How can a small helical binder fit a surface where acidic and basic side chains lie close to exposed tryptophans and methionines? It has to cover the nonpolar patches while giving nearby charges suitable partners. That is the problem posed by this site on a GP-PDE domain-containing protein from Frankiaceae.

The target sequence, possibly one domain of the protein: MIGFAHRGAPAPHQRENTLPAFRRALAGGASGLESDAWLTADGVPVLHHDGVLGPPGRRRRISDLTADRLPAWVPSLTAFYAELGTSFEFSLDLKGPPDGWAPAADAVVAVARSAGGSSAVRRLWLCGTLPELAAFRDRDPDVRLVNSTSMRTVMDGGGVGAYGGRLRAAGVAALNLRTREWTPPRAGIVGVLRDLGIAAFGWDAQSTGTLTRLAGYGLEAVYSDHLARLVRVTGSARHSAGPAA

The starting minibinder, 66 residues long: SEAERYRRMSSHEKVEYEEERQAAARGLTAEEDYALFNKPPMRPKFRLLGEGYSDEEASRIVAAAQ

The two are predicted to dock like this:
Amino acid sequence: MIGFAHRGAPAPHQRENTLPAFRRALAGGASGLESDAWLTADGVPVLHHDGVLGPPGRRRRISDLTADRLPAWVPSLTAFYAELGTSFEFSLDLKGPPDGWAPAADAVVAVARSAGGSSAVRRLWLCGTLPELAAFRDRDPDVRLVNSTSMRTVMDGGGVGAYGGRLRAAGVAALNLRTREWTPPRAGIVGVLRDLGIAAFGWDAQSTGTLTRLAGYGLEAVYSDHLARLVRVTGSARHSAGPAA
Amino acid sequence: SEAERYRRMSSHEKVEYEEERQAAARGLTAEEDYALFNKPPMRPKFRLLGEGYSDEEASRIVAAAQ
Repeated sequence: MIGFAHRGAPAPHQRENTLPAFRRALAGGASGLESDAWLTADGVPVLHHDGVLGPPGRRRRISDLTADRLPAWVPSLTAFYAELGTSFEFSLDLKGPPDGWAPAADAVVAVARSAGGSSAVRRLWLCGTLPELAAFRDRDPDVRLVNSTSMRTVMDGGGVGAYGGRLRAAGVAALNLRTREWTPPRAGIVGVLRDLGIAAFGWDAQSTGTLTRLAGYGLEAVYSDHLARLVRVTGSARHSAGPAA
Repeated sequence: SEAERYRRMSSHEKVEYEEERQAAARGLTAEEDYALFNKPPMRPKFRLLGEGYSDEEASRIVAAAQ
């Protein structure tokens, strides 16, 4: 199971989505990182939660600035890979893309490929709505697409089988549900999705008990703010042998 | 605009936003709507009584559905 350190799972005195936070997460044994990407006015992917800088009344959007105008603590995706390498799973939300989700995904994929080739791109997970992901279909053979959704949307889509078939047709690799939707009666959904070639993901997984339960269901990834708990459950040698690929 | 705000959300925030909109369309908070969606199956008659049907109407509807 991949453990995505949400925004780098920062320490209490550490700023989220920064190179020090990401470095600490990897040094602490995280198998994956999670962040948020924005495009600058000159089209450079950078990592920041809100995409807005400065105090009230003098706020500036990252999308209105060139990359060279940003504070040094806002890393570009290029600087992120240069500092950390590419030997980890990376989950990314694409926020506020000025020309749509698909061109922003192209820009992010290009940076990952420049940093570490097809191997880096295969460790990149781009999260979106099904319409956003479908617009990107067939643009890149290596990047992994994640549909973040709800069980209500899945059931309105005809149930896990029918919805999972649509995910497969769109080239989506994973279904991502909020952890509270991964109830014991729904554990069997993991098997249904797996038979379709769709991984099961869970976000907002915070307690050790929750992380252990989701691992037991066979979720392939989780998102957590708690680095030590995440590493304990996902870094255990018991499941590090992996399934026969 | 609302469309611009939506595009600035993470994928997880978009899910929460859509859940809130769907619940509001039913006259509910997101938490109320989630609780109803995820309730264990109720016996059909008790579900109808909870929606304000009379005992006689609820019994007739359940019988007609079988």

Every complex described here is modelled, and every outcome is a prediction from those models rather than a measurement. Each step makes substitutions in the template, meaning the best design so far.

What happens with Arg26→Lys in the binder's second helix and Phe37→Tyr in its third?

Result: Predicted affinity falls, and neither substitution is kept. Lys26, like the arginine, holds a positive charge near the target's Arg152. Tyr37 still rests against target Arg152 and Met155 but loses the phenylalanine's contact with Met151. The added hydroxyl may suit this methionine patch poorly, though either substitution could be responsible.

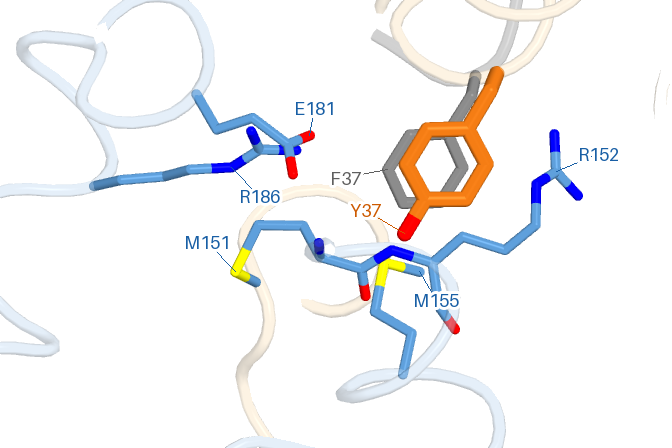
Phe37→Tyr, with the old side chain gray, the new one orange, and target residues including Met151, Arg152 and Met155 blue. In every panel, a dashed line is a polar contact in that particular model; the text follows the consensus of the predictions, so the two can differ.

What does Tyr34→Phe do in the third helix?

Result: Predicted binding is essentially unchanged, so the template stays. Removing the hydroxyl removes a hydrogen bond to the backbone of target Arg180, while the ring remains against Arg180 and Glu181. A new salt bridge from binder Glu19 to target Arg180 may compensate.

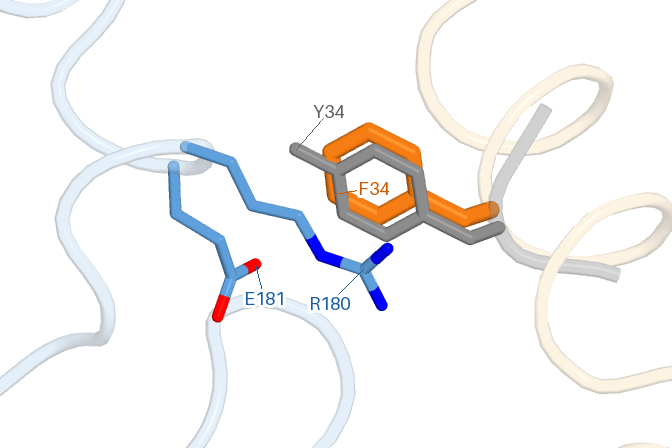
Tyr34→Phe beside target Arg180 and Glu181.

And if Tyr34→Phe comes with Ala65→Ser, in the fifth helix?

Result: The pair is predicted to be harmless but is not adopted. The same hydrogen bond gives way to the same salt bridge, and position 65 has no lasting contact with the target as either residue.

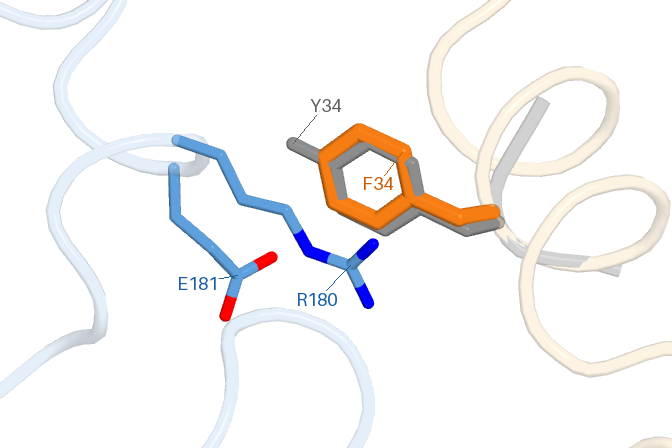
Tyr34→Phe with the target's Arg180 and Glu181.

How does the second helix respond to Lys14→His?

Result: The modelled interaction gets much weaker, and lysine stays. Both side chains touch target Thr129, but only lysine forms a salt bridge with target Glu132. Histidine is shorter and mostly uncharged at neutral pH, so the lost charge pair is the likely cause.

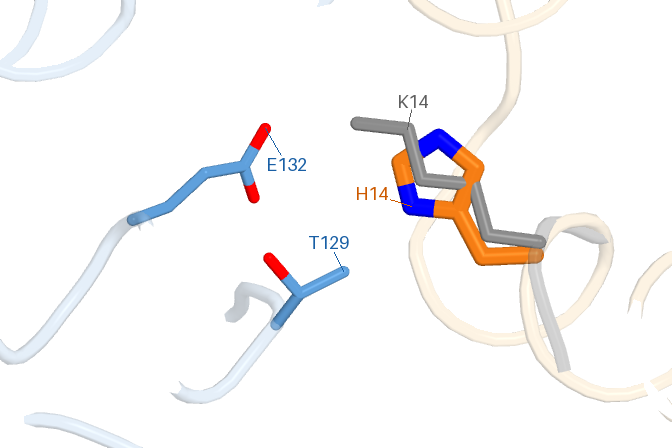
Lys14→His near target Thr129 and Glu132.

What follows from Leu36→Glu in the third helix?

Result: Predicted affinity rises, and this design becomes the template. Neither side chain steadily touches the target, so no direct contact explains the gain. Elsewhere, binder Gln22 gains a hydrogen bond to target Thr153, while binder Met42 and Phe46 meet target Met155 and Met151, respectively. Glutamate may act indirectly by changing how the helices settle.

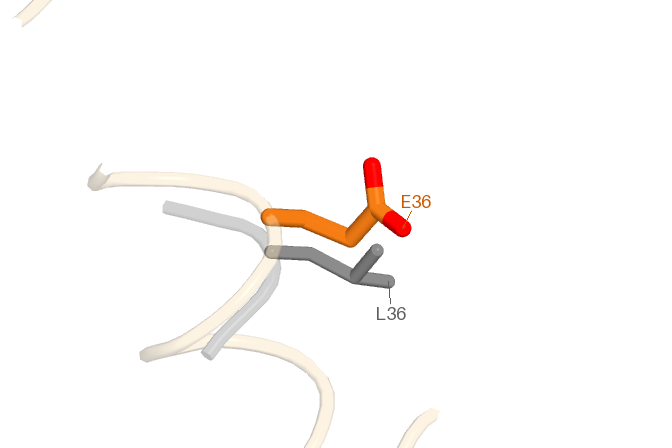
Leu36→Glu, with no target residue near enough to be drawn.

How does Tyr34→Phe fare with Glu36 in place?

Result: Predicted binding is reduced, and the template keeps tyrosine. Again the hydrogen bond to target Arg180 disappears and binder Glu19 gains its salt bridge. This time binder Gln22, Met42 and Phe46 also lose their respective contacts with target Thr153, Met155 and Ile189. These wider losses may explain why a previously neutral substitution now carries a cost.

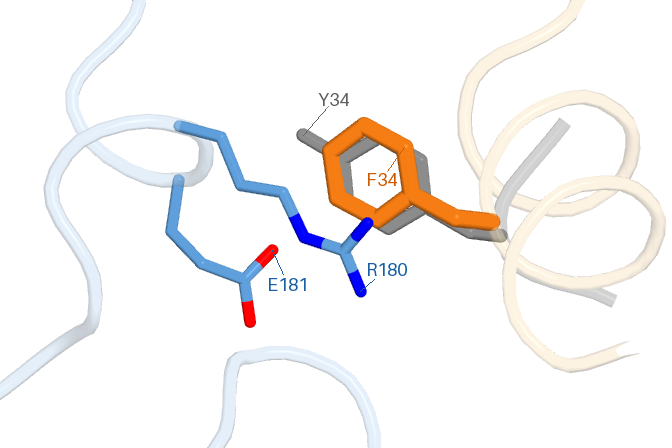
Tyr34→Phe next to Arg180 and Glu181 of the target.

What is the effect of Arg8→Ser in the first helix?

Result: Predicted affinity holds about level, and the template stands. Serine still touches target Trp38. It gives up a hydrogen bond to the backbone of target Asp50 but also removes a positive charge from beside target Arg61, and these effects may cancel.

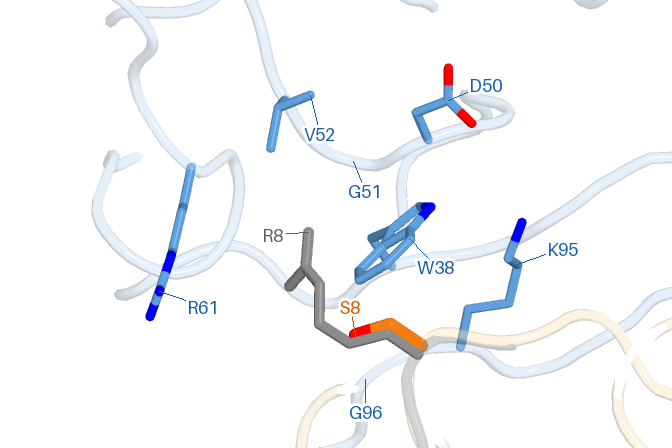
Arg8→Ser among target residues including Trp38, Asp50 and Arg61.

What about Arg8→Ser together with Ala65→Ser?

Result: This combination is predicted to be harmful and is dropped. Ser8 behaves as before, and binder Gln22 loses its hydrogen bond to target Thr153. Comparison with the previous step implicates Ser65 in this setting, yet it was tolerated earlier and has no steady target contact, so the mechanism is unclear.

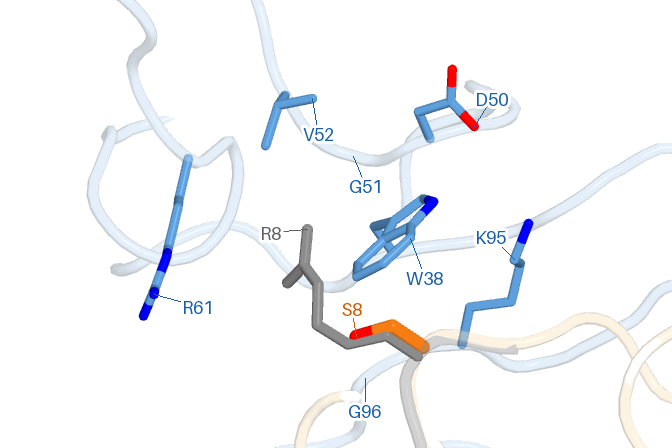
Arg8→Ser with nearby target residues, including Trp38, Asp50 and Arg61.

What happens when Tyr34→Phe is paired with Pro44→Arg, in the fourth helix?

Result: The modelled interaction gets stronger, and both substitutions join Glu36 in the template. Phe34 lies against target Arg180 without tyrosine's hydrogen bond or its contact with Glu181. Position 44 makes no steady target contact before or after. Because Tyr34→Phe alone was unfavorable on the same template, the gain points to Pro44→Arg. Replacing proline may let the helix adopt a better backbone shape, though the contacts do not establish this.

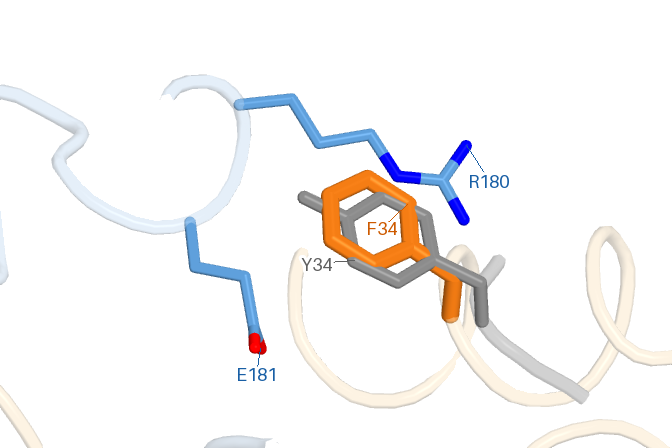
Tyr34→Phe alongside target Arg180 and Glu181.

What does Glu19→Pro do in the second helix?

Result: Predicted affinity is far lower, so glutamate remains. Position 19 loses its contact with target Ser150, and binder Ser11 loses a backbone hydrogen bond to target Asp93. Proline cannot donate a helical hydrogen bond and probably distorts this central helix, outweighing any relief from removing a negative charge near target Glu181.

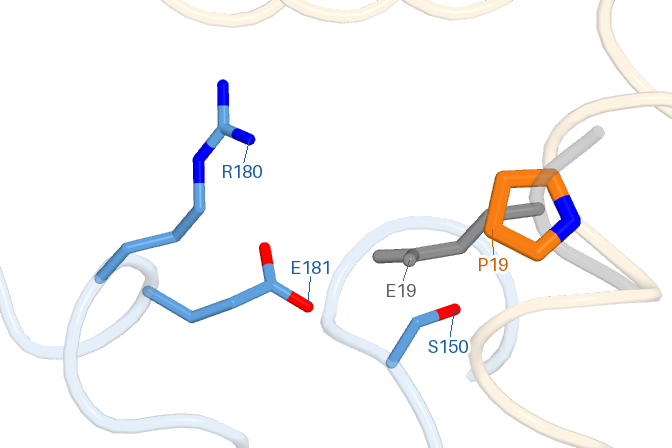
Glu19→Pro near target Ser150, Arg180 and Glu181.

How do Val15→Ala in the second helix and Asp55→Glu in the fifth fare together?

Result: Predicted binding is about the same, and neither is carried forward. The smaller Ala15 loses touch with target Ser148 but still meets Thr149 and Trp203, which may suffice. Either acid at position 55 only grazes target Met155, Gly158 and Gly159.

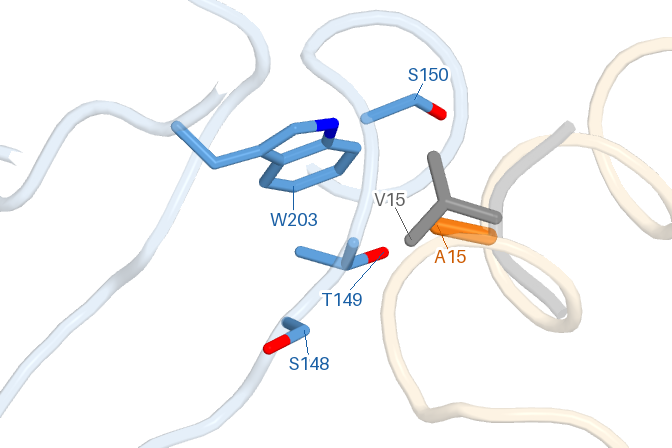
Val15→Ala with target Ser148, Thr149, Ser150 and Trp203.

What comes of Glu19→Asp?

Result: Predicted affinity hardly moves, and the template is retained. Aspartate hydrogen-bonds to target Ser150, which glutamate simply leans against, and the close approach to target Glu181 disappears. Tolerance of this shorter acid supports the idea that proline's problem lies in the backbone.

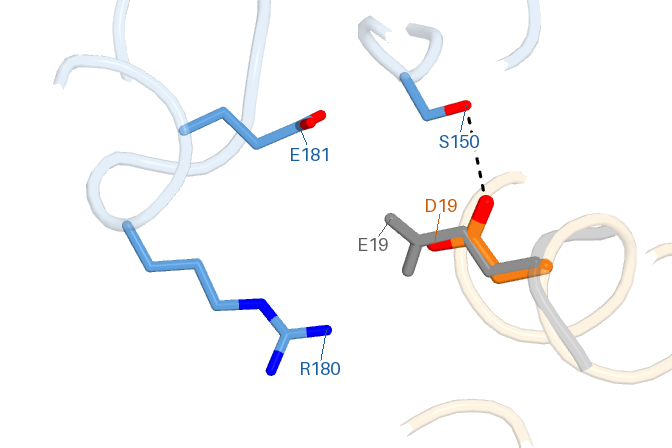
Glu19→Asp beside target Ser150, Arg180 and Glu181.

What if the second helix takes both Glu16→Asp and Arg26→Tyr?

Result: The modelled interaction is about as strong as before, so the template stays. Asp16 preserves the salt bridge to target Arg178 but no longer reaches Trp203. Arg26 pairs with target Asp156 while facing the like charge of Arg152, whereas neutral Tyr26 hydrogen-bonds to both. Binder His12 also loses its hydrogen bond to target Asn176. Gains and losses may balance.

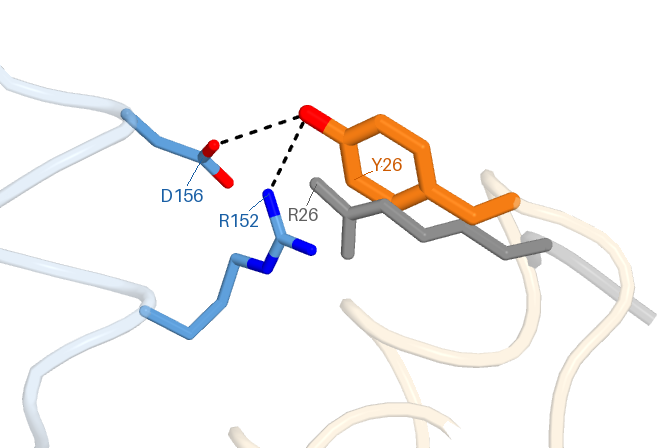
Arg26→Tyr with target Arg152 and Asp156.

How does the fourth helix respond to Arg47→Ser?

Result: The substitution is predicted to be harmless, though it is not kept. The backbone-to-backbone hydrogen bond with target Pro185 persists, and serine trades arginine's packing for a hydrogen bond to that residue's backbone. The main chain seems to matter more here than the side chain.

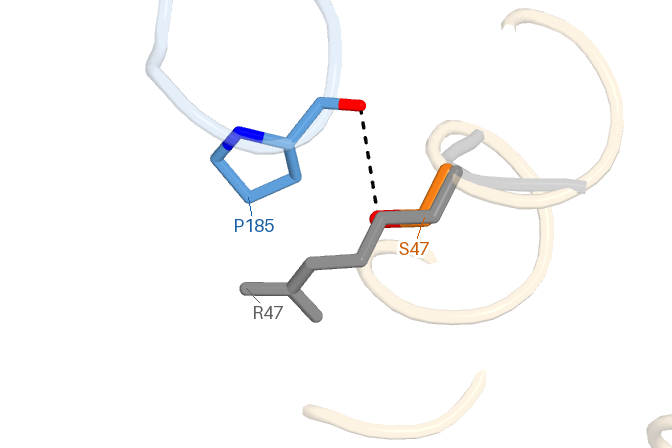
Arg47→Ser next to target Pro185.

And what of Phe37→Ile combined with Arg47→Phe?

Result: Predicted binding is roughly unchanged, and the template stands. Ile37 keeps contact with target Met151 and Arg152 but lacks the ring's reach to Met155 and Arg186. Phe47 retains only the backbone hydrogen bond to target Pro185. In this pairing, at least, a smaller nonpolar residue appears adequate at position 37.

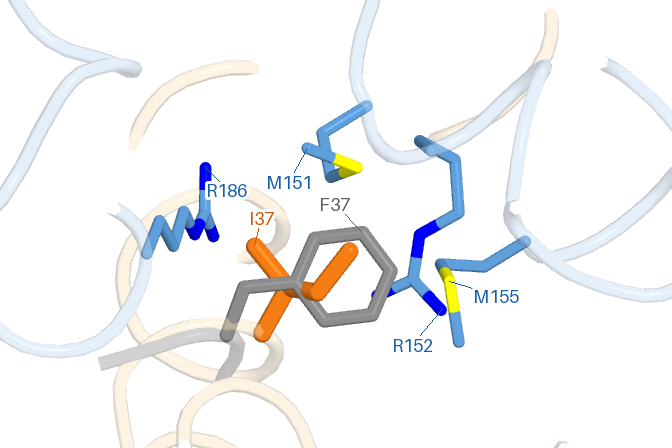
Phe37→Ile among target Met151, Arg152, Met155 and Arg186.

Which design is best overall?

It carries Tyr34→Phe, Leu36→Glu and Pro44→Arg, and its predicted affinity is much higher than that of the starting design, with a confidently modelled interface.

Its sequence: SEAERYRRMSSHEKVEYEEERQAAARGLTAEEDFAEFNKPPMRRKFRLLGEGYSDEEASRIVAAAQ

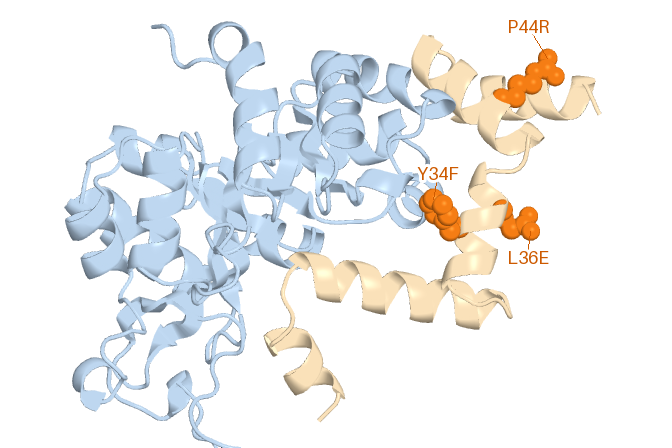
The whole final complex, with the target pale blue, the binder pale orange and the side chains that differ from the start as orange spheres.

What does this target want from a binder?

The predictions favor an undistorted second helix with well-placed charges. The clearest case is binder Lys14, paired with target Glu132. An acid at binder position 16 meets target Arg178, and a small nonpolar residue at 15 meets target Trp203. Binder Ser11 and His12 supply hydrogen bonds, although neither is tested by substitution.

Around target Met151 and Met155, the models favor nonpolar cover from binder Phe37, Phe46 and Leu49, with isoleucine apparently acceptable at 37. A ring at binder position 34 rests on target Arg180. Away from direct contact, the predictions favor Glu36 and Arg44 in the binder, while positions 8, 26 and 47 show some latitude.

They argue against histidine at 14 and proline at 19 and, less sharply, against Lys26 with Tyr37, Ser8 with Ser65, and Phe34 alongside Glu36 while Pro44 remains.